Target, a DUF3892 domain-containing protein from the Bacteroidota/Chlorobiota group: MAEYRISGVWKNSDGVITAYAFHTVTGPNKLTRAQKKTKAEAIATVELKGNHTITWLWNYKTSRFELGEKVTVVGTGNNKYLRSNPDNQLTDNLGHLINFDWIAP

Starting binder, a 65-residue minibinder: QNISDEEYTIEEIELFAKAALKLQEIMKKAGKPSRMSRKEKLRILLKMMPDNEKARFVLFWESLQ

Co-folded model of the target and the binder:
């Protein structure tokens, strides 16, 4: 049973998310460094029974992270994808995570 | 707190993210797209780090590969 926060994404040239930056929560004020997980790896991690994953949202005005929404796997078979439930909003929070393409190509 | 090479405080990760995103924004505005090598990025970012965070930032940076 592990707790994860997703801080960022990698995208292809079409803007489709190809990988996710995962941090393992290790204590009240401690996390691991970002681990890049492919979409398939991220889905396997999030849907493993007992794991709990939320978004970790960068606020560009304050330069601080804020706790986001639970991340779940939607769909079946080859059509699975990750989704966060926005707080009273229709907008998917995953597209607004930090874009890692320049930082860690 | 007892911090290992693999564990970081939230404040450290925020420091690192702030520096990296600031450099990215500067390069975008200067019209210099992603032509910077990872070595060049690291060299500049280390100048933005307090001395006591430089070694930890190197480990963090290289783990993103």
């Amino acid at each position: 049973m592990a707790e994860y926060r997703i801080s960022g994404v990698w995208k292809n040239s079409d803007g489709v998310i190809t990988a996710y930056a995962f941090h393992t929560v290790t204590g009240p004020n401690k996390l691991t460094r970002a681990q890049k997980k492919t979409k398939a790896e991220a889905i396997a991690t999030v849907e493993l029974k007992g794991n709990h994953t939320i978004t970790w949202l960068w606020n560009y005005k304050t330069s601080r992270f804020e706790l986001g929404e639970k991340v779940t796997v939607v769909g079946t078979g080859n059509n699975k994808y990750l989704r966060s439930n926005p707080d009273n909003q229709l907008t998917d929070n995953l597209g607004h995570l930090i874009n890692f393409d320049w930082i860690a190509p | 707190q007892n911090i290992s090479d693999e564990e970081y405080t939230i404040e450290e990760i925020e420091l690192f993210a702030k520096a990296a995103l600031k450099l990215q924004e500067i390069m975008k505005k200067a019209g210099k797209p992603s032509r910077m090598s990872r070595k060049e990025k690291l060299r500049i970012l280390l100048k933005m780090m307090p001395d006591n965070e430089k070694a930890r930032f190197v480990l963090f940076w290289e783990s993103l590969q």

The site includes target strand residues Leu31, Trp56, Trp58, Arg64 and Phe65, loop residues Asn29, Arg33, Ile98 and Phe100, and helical Trp102 and Ile103. All structures and binding changes here are computed predictions, not observations. Each step's substitutions are made in the binder and judged against the current lead, initially the starting sequence.

## Step 1

Q: After L64F, does predicted binding go down?

A: No, it stays level, and the lead is unchanged. In the binder's third helix, phenylalanine rests against target Ala34, Phe100 and Ala104 just as leucine does, so its extra bulk appears to add little.

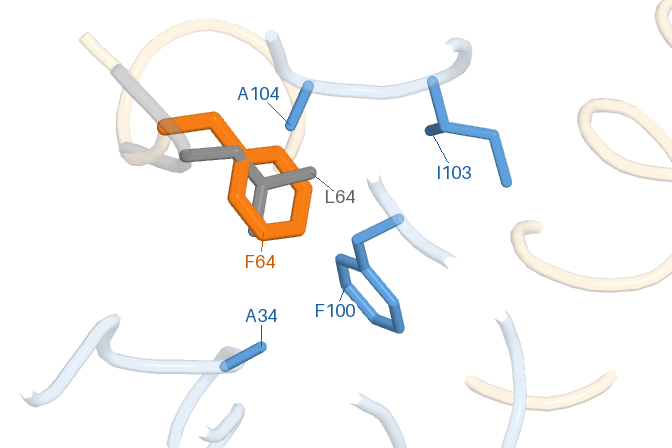
L64F near target Ala34, Phe100, Ile103 and Ala104, with the old side chain gray, the new one orange and target residues blue. Throughout, dashed lines are the polar contacts of just the one model drawn; the text counts only contacts that most of the models share.

## Step 2

Q: Is S34Q likely to strengthen binding?

A: No, it is probably neutral and is not kept. Serine and the longer glutamine both merely graze target Trp102 from this binder loop.

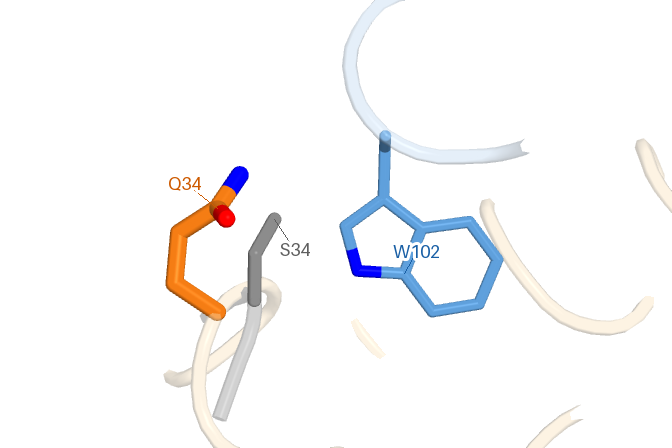
S34Q beside target Trp102.

## Step 3

Q: Compared with the current lead, does S34Y improve predicted binding?

A: Yes, and it becomes the lead. Unlike serine, which brushes target Trp102, tyrosine has no lasting target contact. Elsewhere, binder Phe60 reaches target His23 and binder Ser63 hydrogen-bonds to the backbone of target Ala34, while some packing on target Trp102 disappears. The benefit may be indirect.

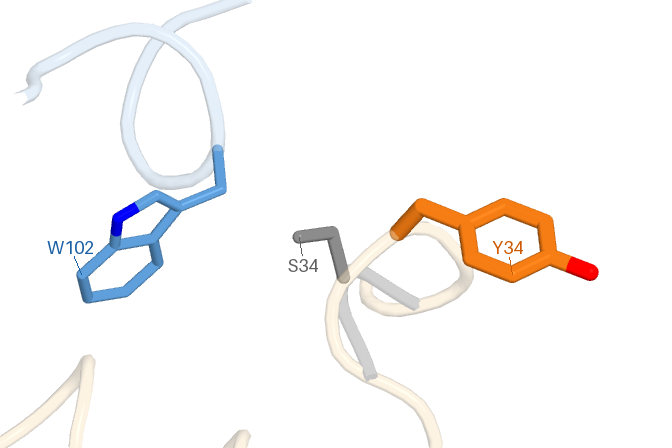
S34Y beside target Trp102.

## Step 4

Q: Does Y8F/E14N/A17M lower predicted binding?

A: No, it holds steady, so the lead stands. On the binder's strand, Phe8 preserves tyrosine's contacts. In its first helix, Asn14 gives up glutamate's salt bridge to target Arg64 and some aromatic packing, while Met17 extends beyond alanine's reach to target Ile98. Loss and gain may cancel.

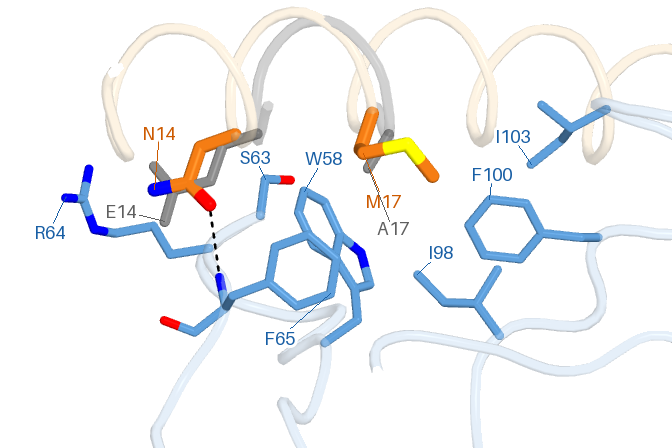
E14N/A17M among target Trp58, Arg64, Phe65, Ile98 and Phe100.

## Step 5

Q: Is Y8R/F60E/L64P likely to strengthen binding?

A: No, it is predicted to weaken it greatly and is dropped. Binder Arg8 brings positive charge close to target Arg33. In the binder's third helix, Glu60 loses phenylalanine's packing on target His23 and Arg33, and Pro64 loses leucine's on target Trp10 and Phe100. Proline also disrupts helices, so any of these could contribute.

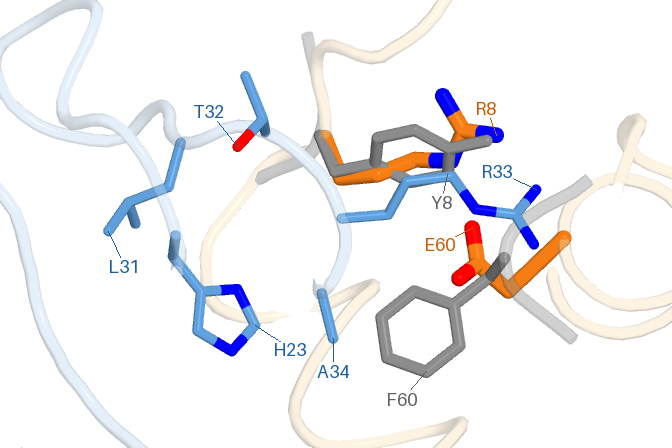
Y8R/F60E near target His23, Leu31 and Arg33.

## Step 6

Q: Does the Y8F/A17M/S63G version improve on the lead's predicted binding?

A: No, it is on a par and is set aside. Binder Phe8 again matches tyrosine's contacts, and Met17 adds target Ile98 and Phe100. In the binder's third helix, Gly63 loses serine's packing on target Arg33 and hydrogen bond to target Ala34, possibly offsetting a gain.

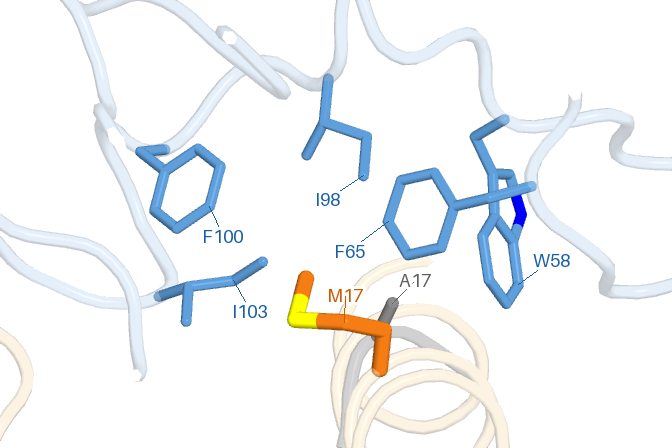
A17M among target Trp58, Phe65, Ile98 and Phe100.

## Step 7

Q: After I10V, does predicted binding fall?

A: No, it stays level, and the lead remains. At the start of the binder's first helix, the shorter valine loses target Leu31 but keeps the backbone hydrogen bond to target Asn29 and the packing on Asn29 and Trp56, which seems sufficient.

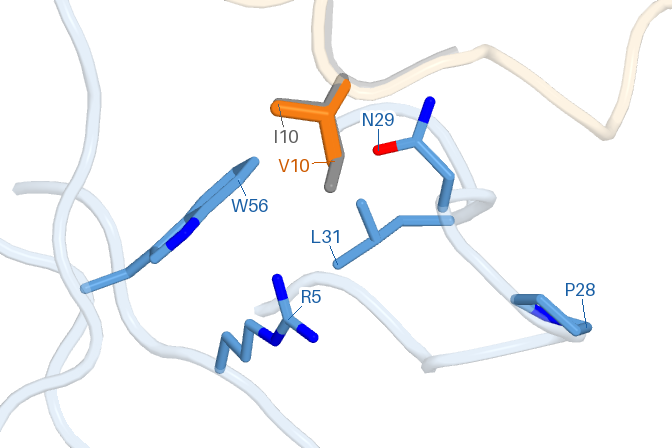
I10V near target Asn29, Leu31 and Trp56.

## Step 8

Q: Is E14L/L21A/M27V likely to strengthen binding?

A: No, it fares far worse in prediction and is discarded. No reliable bound arrangement emerges, so its contacts are unknown. In the binder's first helix, Leu14 cannot form the salt bridge to target Arg64, Ala21 shortens a side chain lying on target Trp58, Tyr60 and Ile98, and Val27 shortens one on target Trp102. Their effects cannot be separated.

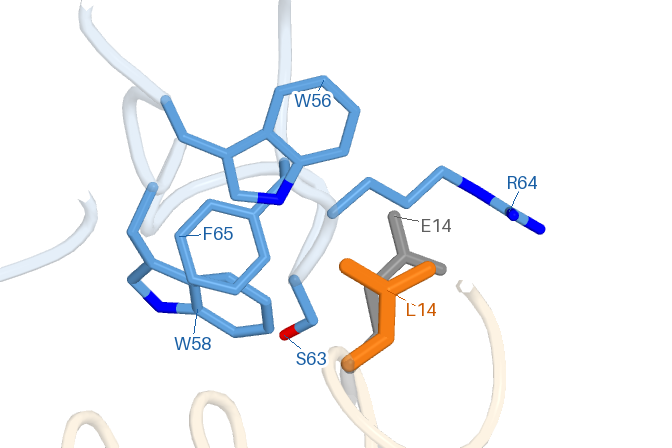
E14L near target Trp58, Arg64 and Phe65.

## Step 9

Q: Against the current lead, does E7F/I13K/M27E improve predicted binding?

A: No, it declines sharply, and the lead stays. The model cannot place this variant with confidence. In the lead, binder Glu7 hydrogen-bonds to target Thr26, Ile13 nestles against target His23, Leu31, Trp56 and Phe65, and Met27 touches target Trp102. Putting charges at those two hydrophobic positions is a plausible cause.

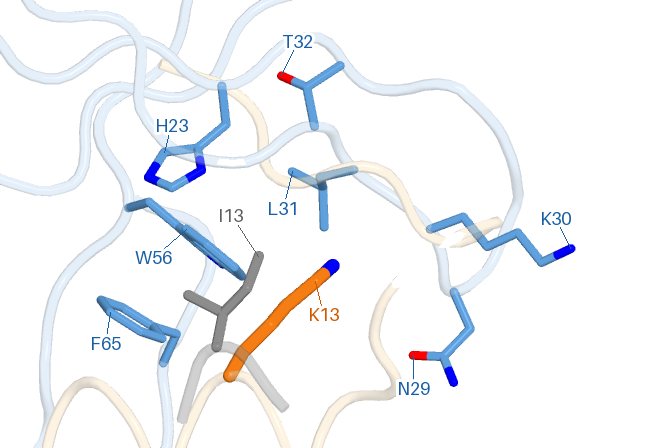
I13K laid onto the earlier design's pose, near target His23, Leu31, Trp56 and Phe65.

## Step 10

Q: Does L59I reduce predicted binding?

A: Yes, it goes down, so leucine stays. In the binder's third helix, Leu59 has a backbone hydrogen bond with target Arg33, whereas isoleucine hardly meets that residue. Branching next to the backbone suits helices less well and may shift this segment.

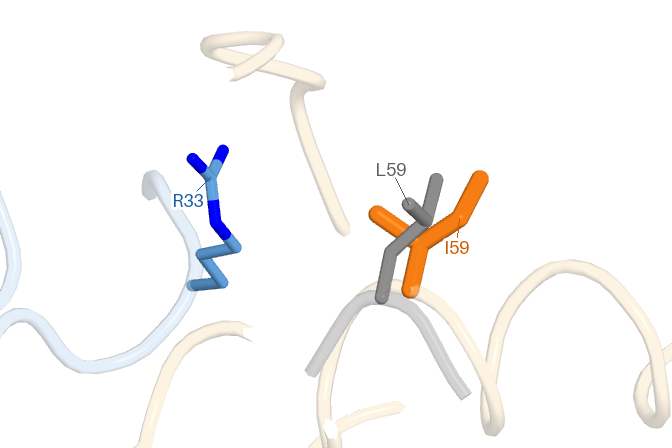
L59I beside target Arg33.

## Step 11

Q: Is L64F likely to strengthen binding now that the binder has Tyr34?

A: No, it probably weakens it and is not kept. Phenylalanine adds target Ala34, Ile103 and Ala104 to leucine's Trp10 and Phe100. However, the Phe60 packing and Ser63 hydrogen bond that the binder gained in step 3 vanish. That may explain why a previously neutral substitution now carries a cost.

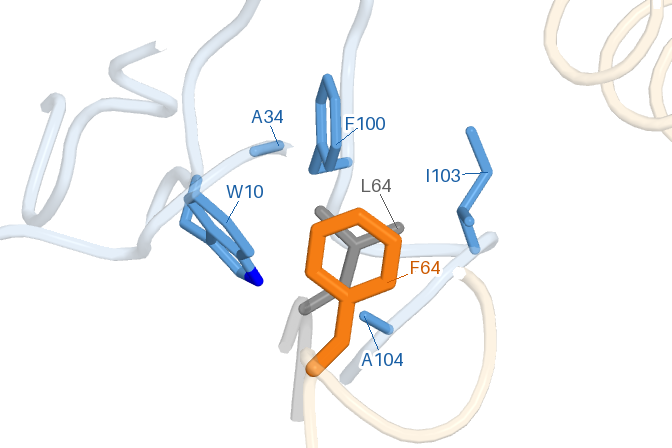
L64F among target Trp10, Ala34, Phe100, Ile103 and Ala104.

## Step 12

Q: Compared with the lead, does E7H/E14R/Q24F have better predicted binding?

A: No, it is much worse and is dropped. With no trustworthy complex to inspect, explanations are tentative. The substitutions replace binder Glu7 at target Thr26 and binder Gln24 at target Trp102, and reverse the charge facing target Arg64, which could cause repulsion.

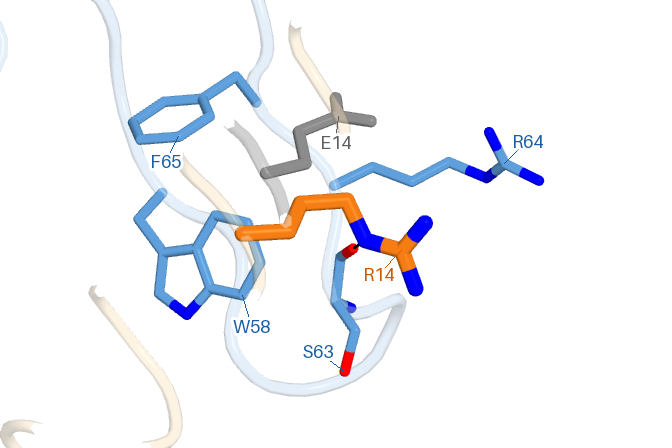
E14R near target Trp58, Ser63, Arg64 and Phe65.

## Step 13

Q: After D5W/E14R/W61F, does predicted binding go down?

A: Yes, steeply, and the lead stands. Binder loop position 5 has no stable target contact either way, and Phe61 in the third helix keeps tryptophan's contact with target Ile103. Binder Arg14 loses the salt bridge and the contacts with target Phe65, and sits near the like-charged target Arg64. It is the likeliest cause, though untested alone.

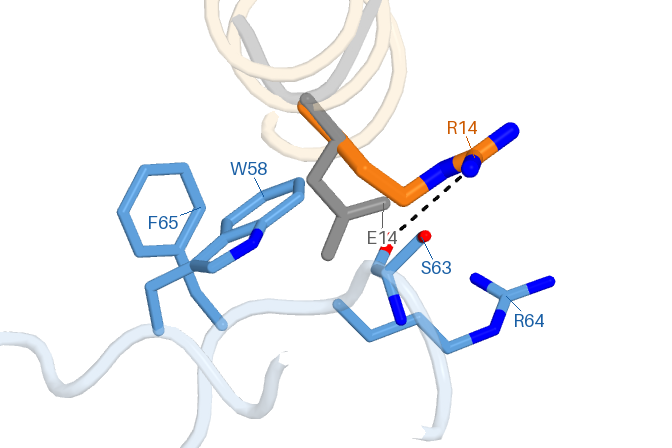
E14R beside target Trp58, Ser63, Arg64 and Phe65.

## Step 14

Q: Is Y8G likely to strengthen binding?

A: No, a large loss is predicted, so tyrosine stays. Glycine retains the backbone hydrogen bond to target Leu31 but has no ring to lay against target Arg33. Its flexibility may also loosen the binder's strand. Since the Phe8 variants hold level, the ring seems to matter more than the hydroxyl.

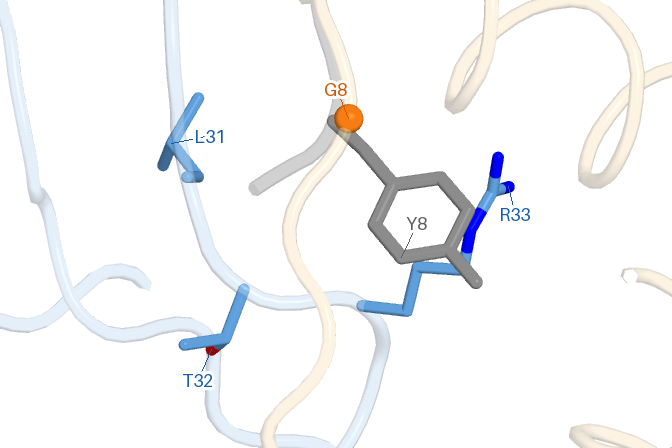
Y8G near target Leu31, Thr32 and Arg33.

## Step 15

Q: Does E14N alone improve on the lead's predicted binding?

A: No, it declines and is not adopted. Asparagine keeps the hydrogen bond to target Phe65's backbone but loses the packing on that residue and the salt bridge to target Arg64. Glutamate's charge and reach therefore appear useful.

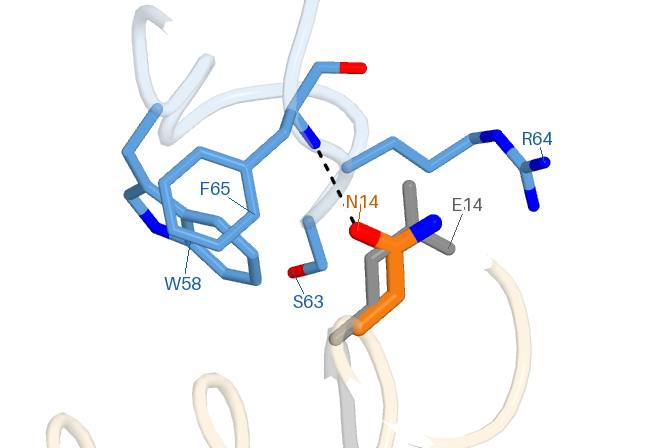
E14N near target Trp58, Arg64 and Phe65.

## Step 16

Q: Does E14N/A17M/Q24K lower predicted binding?

A: No, it goes up instead, and all three substitutions enter the lead. Binder Asn14 again lacks the salt bridge, but Met17 spans target Trp58, Phe65, Ile98 and Phe100. Further along the helix, Lys24 lies against target Trp102 as glutamine does, and binder Ala20 and Trp61 now touch that ring too. Fuller hydrophobic packing, perhaps helped by lysine's attraction to an aromatic ring, may outweigh the loss. Neither A17M nor Q24K is tested alone.

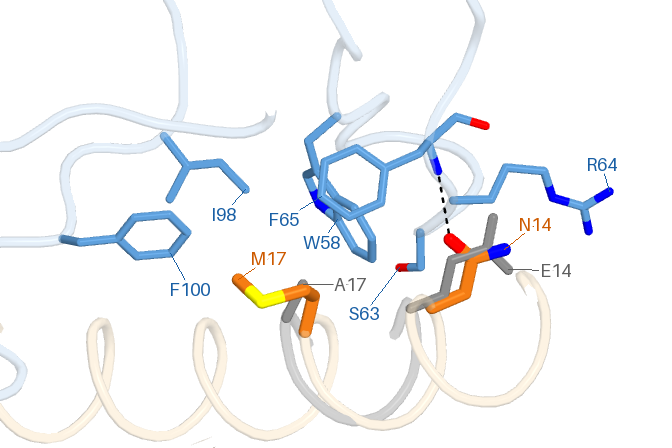
E14N/A17M among target Trp58, Arg64, Phe65, Ile98 and Phe100.

## Step 17

Q: Is K41M likely to strengthen binding?

A: No, it is probably neutral, so lysine stays. In the binder's second helix, Lys41 hydrogen-bonds to the backbone of target Trp102 and Ile103. Methionine packs against target Trp102 instead, apparently an even trade.

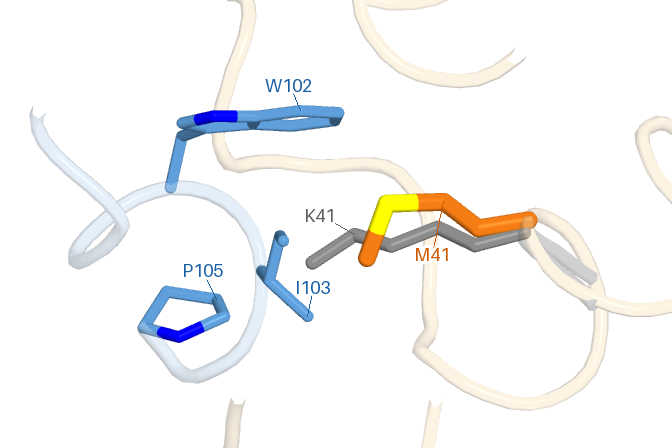
K41M near target Trp102, Ile103 and Pro105.

## What this target wants

The best design carries E14N/A17M/Q24K/S34Y and has better predicted binding than the start, with a confidently modelled interface.

Final binder: QNISDEEYTIEEINLFMKAALKLKEIMKKAGKPYRMSRKEKLRILLKMMPDNEKARFVLFWESLQ

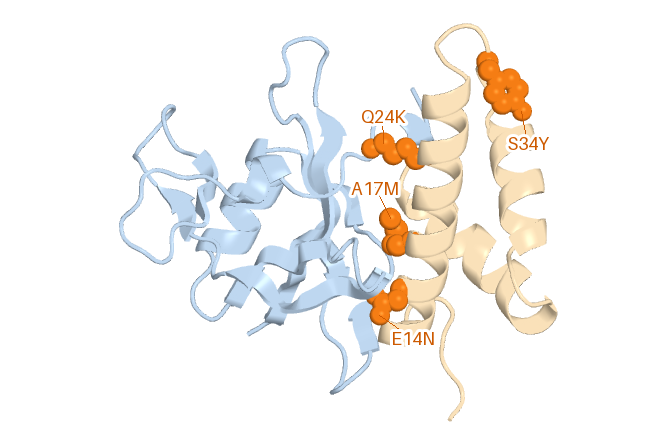
The final complex, with the target pale blue, the binder pale orange and side chains that differ from the start as orange spheres.

The predictions favor an aromatic residue at binder position 8, against target Arg33, with backbone hydrogen bonds from positions 8 and 10 to target Leu31 and Asn29. Along the first helix, they favor hydrophobic side chains at 10, 13, 17 and 21, covering target Trp56, Trp58, Phe65 and Ile98. Position 14 suits a hydrogen-bonding side chain: glutamate beats asparagine in isolation, but asparagine serves alongside Met17 and Lys24.

The best design surrounds target Trp102 with binder Ala20, Leu23, Lys24, Met27 and Trp61, and position 41 accepts lysine or methionine. The predictions also favor Tyr34, despite its lack of steady contact, and keeping Leu59, Phe60 and Leu64 in the third helix.

They argue against glycine at binder position 8, isoleucine at 59 and, with Tyr34 present, phenylalanine at 64. Less certainly, because the evidence comes from combined substitutions, they discourage positive charge facing target Arg33 or Arg64, charges at hydrophobic contacts, and proline at 64.